Fitting a minibinder to a ketosteroid isomerase-like protein

How does a small helical protein hold on to a surface that is partly oily and partly polar? This site on a ketosteroid isomerase-like protein from Actinomycetota mixes phenylalanine, valine and alanine with glutamine, threonine and exposed backbone. A binder has to cover the nonpolar groups without leaving polar ones cut off from both water and hydrogen-bond partners.

Target sequence: MASMNDNIKTVEAIYDAFGRADVGFIVDQLTDDVDWSSVSELPIAPWHGARHGTAEVQTFFQQLAETITVTEFTPLSFASNDTDVMTIVRFSSTSIRTGKSGTMELHHWWRFRDGKVYHYRGTEDTALAAQLLTD

Starting minibinder, 63 residues: SPAGIHRLRFLISIVELRIKELKKAGGDTDPKLKKEIAELKKKLKRLQKQLAADEAAEAAAAQ

Here is the predicted structure of the unmutated complex.
């Protein structure tokens, strides 16, 4: 079966929707009770931390858009198994408050149940994020 | 800027989604939800005006 290909295509569609700023499409790919986290043990950026359910996931996107402007979002690599898609994304941004810019590689872990994302983990260079967001 | 336009489109998309969800939740009959929808519509108008201005500026710069 091509279930791994279907899940990769869903992640590709999510990334395309991010590029065109279609948050509704992204949210439609998630389960109602999705477990979503941009991982940081320290309170570095407002988009960090755990979010449960699609209403809270919307706040992730809002806080991202209120804090930075995205100047590059380029998926570089995809790997998958039957239920998971793992990606690397080149991400460049500029902090609205400080004016500082930087580029990092994001690591995303997308987990699927019945064609929907029920679990998301994103990790990033949190040291660079701290540097960009502070004077 | 293209990045600034993307950011505004992102914010607009979020506001539109919230309005849609509040309407589904009975926003045309619940006075509290009606007030929240009205506030979101004001924010949406402001964001759309900012977006139109930025898009016009980008188009002029590309001439």

All structures and outcomes here are predictions about the interface, unsupported by any experiment.

The binder meets the target with its first helix. Binder H6 and R7 hydrogen-bond to the backbone of target F18 and A65, respectively, and binder S13 to that of A21 and V23. Binder F10, L11, I14 and L17 form a nonpolar stripe, beyond which E21 hydrogen-bonds to target Q58. Each mutant is made from, and compared with, the best design so far, called the working design.

What happens when G4E puts a glutamate near the start of the binder's first helix? The change is computed to be favorable, and the mutant becomes the working design. Glycine has no steady contact with the target, and glutamate only grazes target T69. So light a contact explains little, and the benefit may come from replacing a flexible glycine with a residue that suits a helix's amino end.

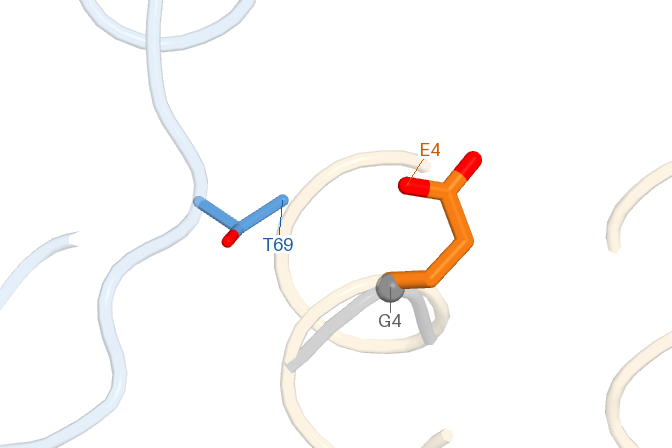
G4E is shown near target T69, with the old residue in gray, the new side chain in orange and target residues in blue. The close-ups each come from a single predicted structure, whose polar contacts are dashed; only those that persist from model to model count as bonds in the text.

How does the neighboring change A3T fare? It brings a large predicted loss, so alanine stays. Binder A3 brushes target T69, V70 and T71, whereas threonine rests against T71, and binder H6 loses contact with target G19. The branched side chain may nudge this end of the helix out of place.

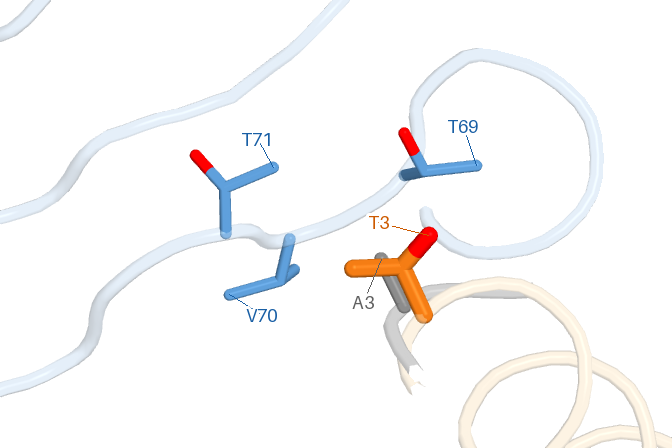
A3T is shown with target T69, V70 and T71.

What does H6Y do, one turn along the helix? The mutant scores below the working design and is set aside. Histidine lies against target F18 and G19 and hydrogen-bonds to the F18 backbone. Tyrosine keeps that bond and the G19 contact but trades packing against F18 for A21 and V70, while binder F10 gains target A65. The wider reach apparently does not make up for the fit of the smaller ring.

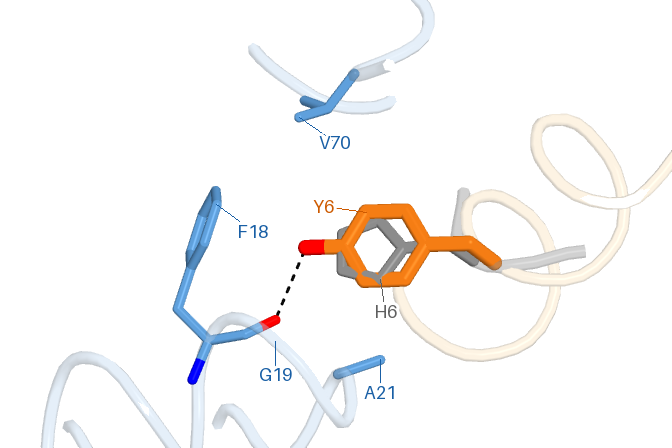
H6Y is shown with target F18, G19, A21 and V70.

And H6W, with a double ring at the same position? It is computed to be strongly unfavorable. Tryptophan hydrogen-bonds to the backbone of target F18 and G19 and leans on F18 and V70, and binder F10 again reaches target A65. These contacts do not explain the loss, though the indole may be too bulky to sit comfortably so near the target's backbone.

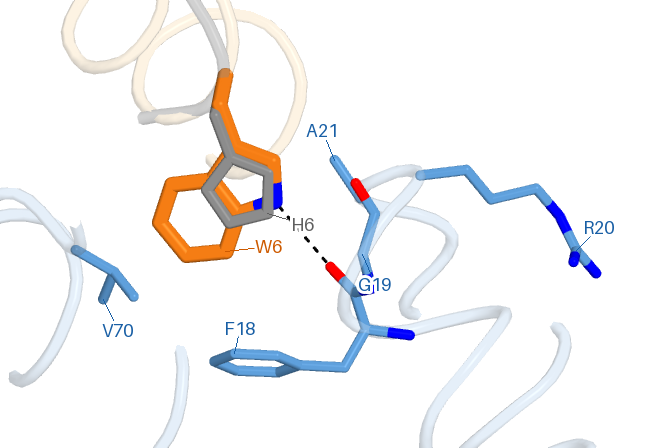
H6W is shown with target F18, G19, R20, A21 and V70.

What if H6I puts an aliphatic side chain there? The predicted loss is again large, and histidine stays. Isoleucine has no polar side-chain atoms, so the bond to target F18 disappears, leaving only glancing contact with G19 and A21. Binder F10 also loses target F61, which suggests that position 6 helps seat the next turn of the helix.

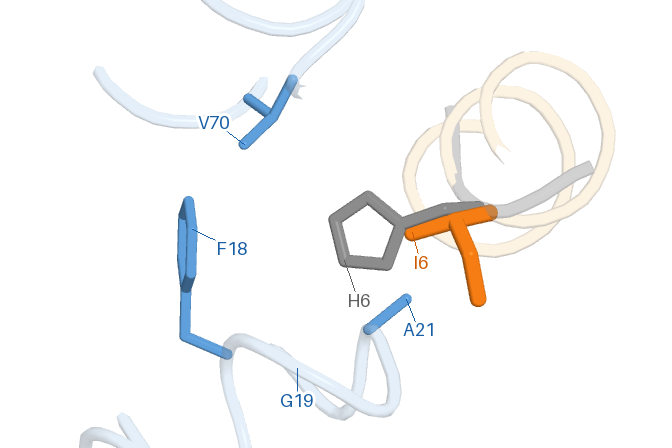
H6I is shown with target F18, G19, A21 and V70.

Farther down the first helix, what comes of R18F? The change is computed to be unfavorable and is dropped. Arginine hydrogen-bonds to target Q62, which phenylalanine cannot do, and the ring settles against Q58 instead. Binder L17 shifts from target V27 to V23, and binder F10 gains target A65. A flexible hydrogen-bond donor seems a better partner for these glutamines than a nonpolar ring.

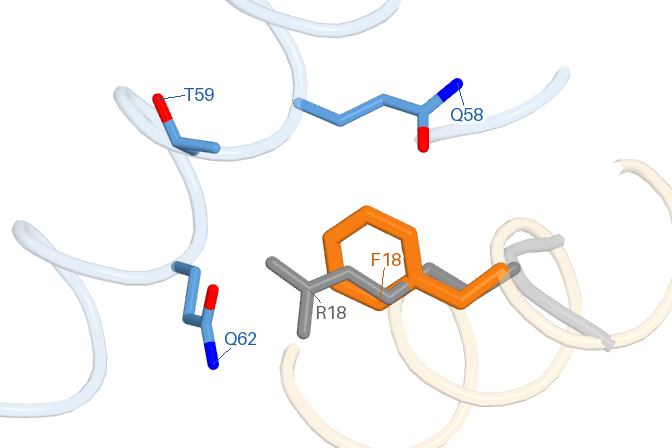
R18F is shown with target Q58, T59 and Q62.

Back at the start of the helix, how does A3V compare? It scores far below the working design. Valine replaces alanine's light contacts with firmer contact against target T69, and binder H6 again loses target G19. Valine has roughly threonine's shape without the hydroxyl, so their shared bulk and branching are likelier causes than polarity.

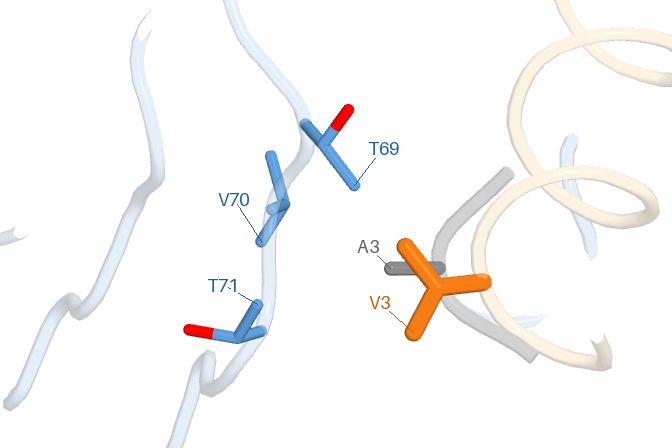
A3V is shown with target T69, V70 and T71.

What follows when L17V shortens a side chain in the nonpolar stripe? The prediction is essentially unchanged, and leucine is retained. Leucine sits against target G24, V27 and Q58, while valine only skims V23, G24 and Q58. Close packing at this end of the stripe appears to contribute little.

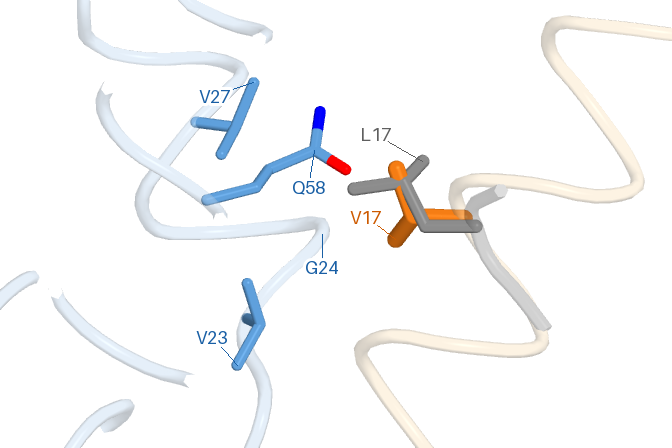
L17V is shown with target V23, G24, V27 and Q58.

How about I14F, in the middle of the stripe? It is a predicted loss, so isoleucine stays. Binder I14 nestles against target V23, F61 and Q62. Phenylalanine keeps Q62 but exchanges the nonpolar partners for Q58, and binder L17 loses target V27. The ring probably cannot fit where isoleucine does and ends up over more polar surface.

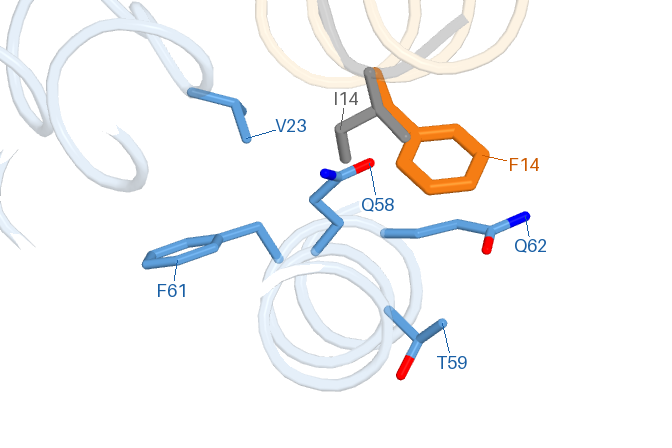
I14F is shown with target V23, Q58, T59, F61 and Q62.

What does the opposite exchange, F10I, do one turn earlier? This mutant scores above the working design and replaces it, carrying G4E along. Isoleucine keeps phenylalanine's contacts with target F18, A21, V23 and F61 and adds A65. A compact aliphatic group may match this hydrophobic patch better than a flat ring. Reaching A65 is no guarantee by itself, since F10 also reaches it in several unfavorable mutants.

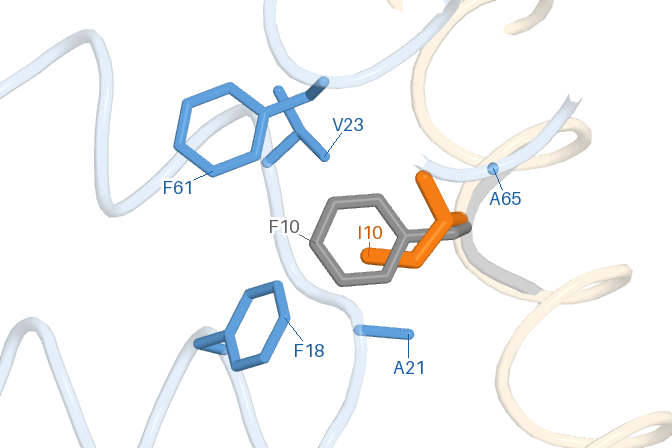
F10I is shown with target F18, A21, V23, F61 and A65.

What is the effect of R7L on the same helical face? It is computed to be highly unfavorable, and arginine remains. Binder R7 hydrogen-bonds to the backbone of target A65 and stretches across A65, T69 and I96, whereas leucine meets only A65 and E66. Binder H6 also loses its hydrogen bond and its packing against target F18 and G19. Firmer contact between binder A3 and target T69, and a new bond from binder S13 to the target G24 backbone, do not compensate. Arginine's length and polar tip seem to hold this end of the helix in position.

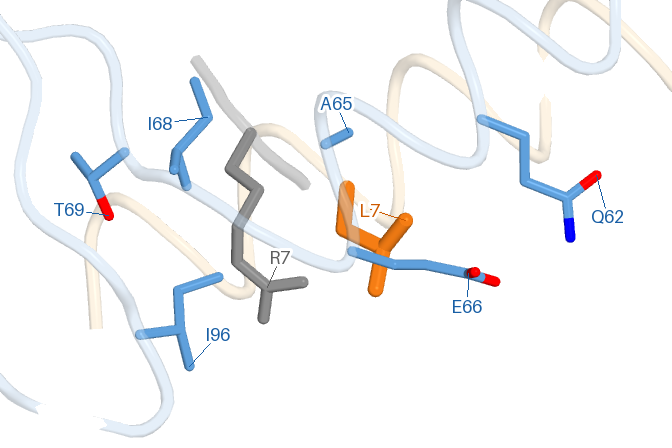
R7L is shown with target Q62, A65, E66, I68, T69 and I96.

On the binder's second helix, what does A53E do? The mutant scores about level with the working design and is not adopted. Neither residue makes steady contact with the target, so the new charge presumably faces water.

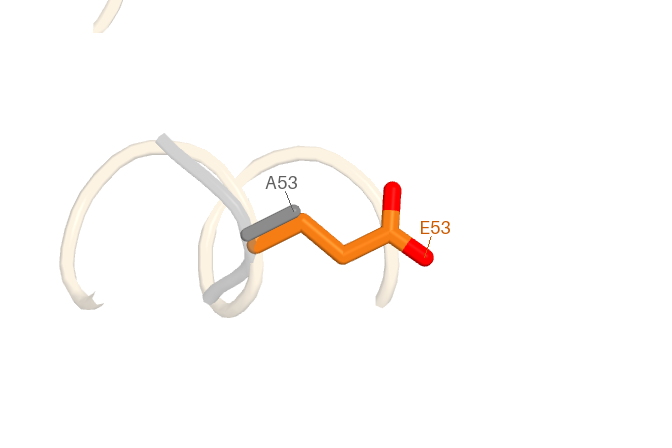
A53E is shown with no target residue close enough to draw.

How does A3V fare now that the binder carries I10? Once more the predicted loss is large. Valine presses against target T69 and T71, and this time binder R7 loses its contact with T69. Extra bulk at position 3 again appears to come at a neighbor's expense.

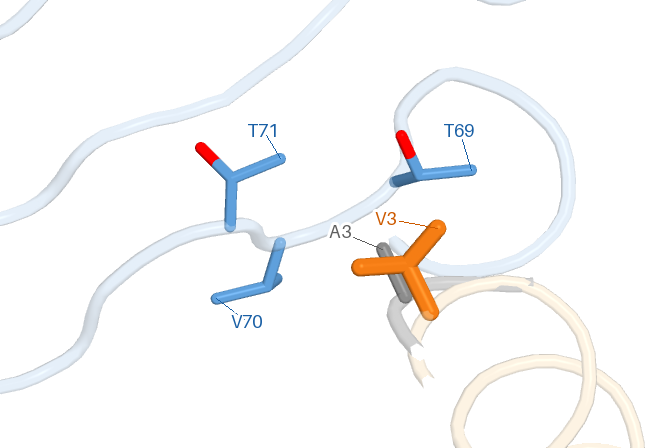
A3V is shown beside target T69, V70 and T71.

What if E4R reverses the charge near the start of the first helix? That is computed to be unfavorable, so glutamate stays. Its faint contact with target T69 vanishes, arginine finds no steady partner, and binder R7 loses T69 too. Both residues form helices readily, so charge may be the difference: glutamate complements the partial positive charge at a helix's amino end, whereas arginine could repel nearby binder R7.

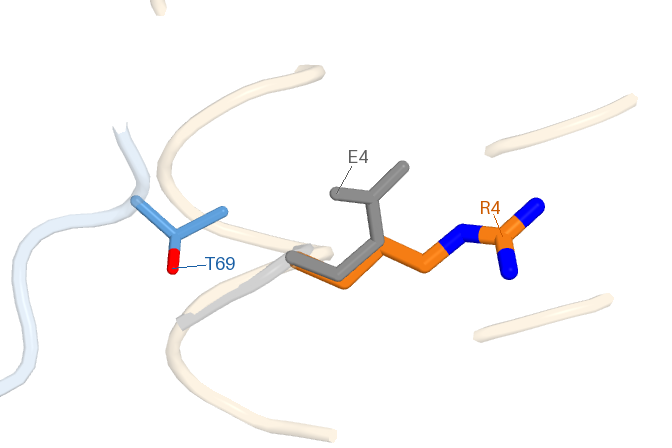
E4R is shown with target T69.

And the charge reversal E16K, later in that helix? It yields neither a clear predicted gain nor a loss, and E16 is kept. Neither glutamate nor lysine steadily engages the target here, which probably explains why the sign of the charge matters so little.

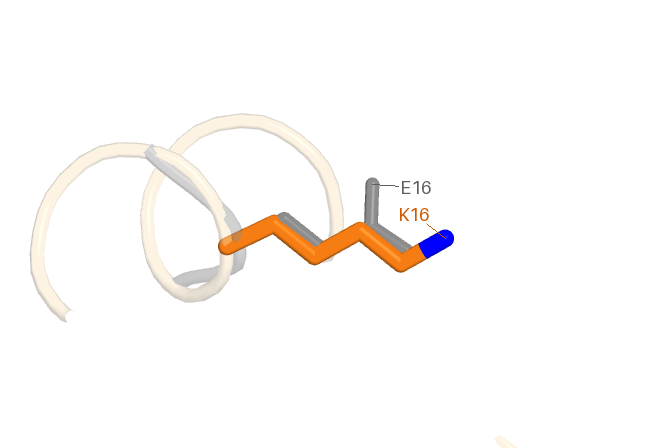
E16K is shown with no target residue near enough to include.

What happens with T29K, in the loop between the binder's helices? The change is computed to be about neutral and is not carried forward. Threonine and lysine both lack lasting target contacts, and both suit a water-exposed loop.

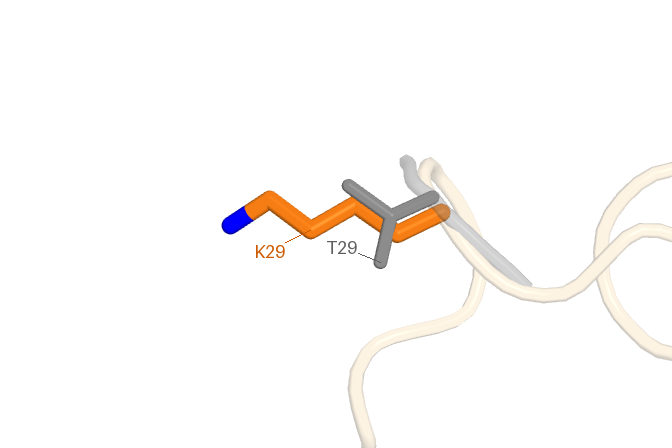
T29K is shown with no target residue within drawing range.

What about D30N, next door in the loop? It scores about the same as the working design, which keeps its aspartate. Asparagine removes the charge while preserving the shape, and neither side chain has a steady partner on the target.

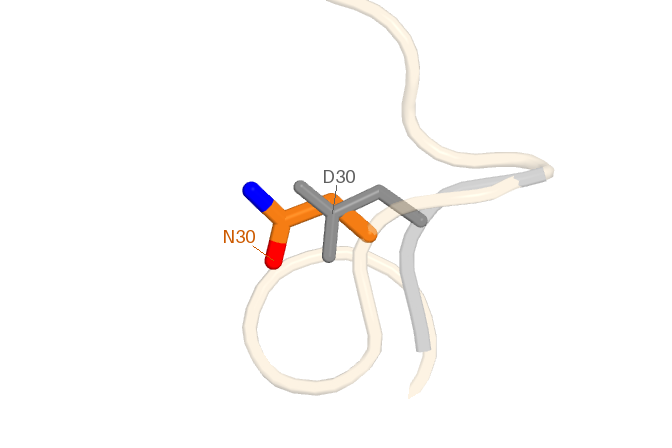
D30N is shown with no target residue close enough to appear.

How does H6W compare when I10 is present? It scores far below the working design, as it does alongside F10. Tryptophan keeps the backbone bond and packing at target F18 but exchanges G19 for A21 and V70, and binder I10 loses target F18. The large ring may be crowding its neighbor away from part of the hydrophobic patch.

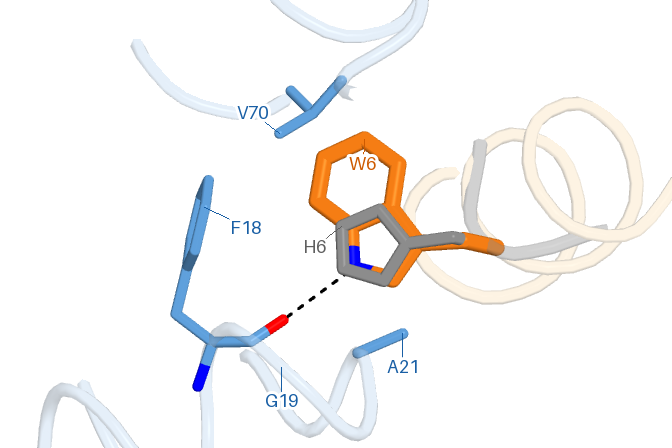
H6W is shown with target F18, G19, A21 and V70.

The best design overall carries G4E and F10I. It scores far above the starting design, and its interface is predicted with confidence.

Final sequence: SPAEIHRLRILISIVELRIKELKKAGGDTDPKLKKEIAELKKKLKRLQKQLAADEAAEAAAAQ

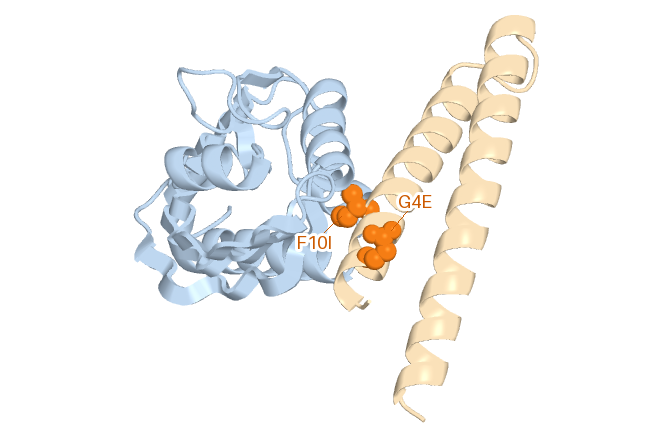
The final complex is shown with the target in pale blue, the binder in pale orange and the side chains changed by G4E and F10I as orange spheres.

What, then, does this target want from a binder? The predictions favor a helix that sets compact aliphatic side chains, binder I10 and I14, on the patch formed by target F18, A21, V23, F61 and A65, with binder L11 alongside. Around them, they favor polar side chains that bond to the target's backbone: a small histidine ring at position 6 and a long arginine at position 7. Binder S13 and E21 also supply hydrogen bonds, to target V23 and Q58, though no mutant tests them. At the edges, the preferred residues are alanine at 3, glutamate at 4 and arginine at 18.

The predictions disfavor branched side chains at binder position 3, arginine at 4, larger rings or isoleucine at 6, leucine at 7, and phenylalanine at 10, 14 or 18. They are indifferent to valine at 17 and to the charge changes tried away from the interface. Above all, they favor side chains that fit without disturbing their neighbors' contacts with the target.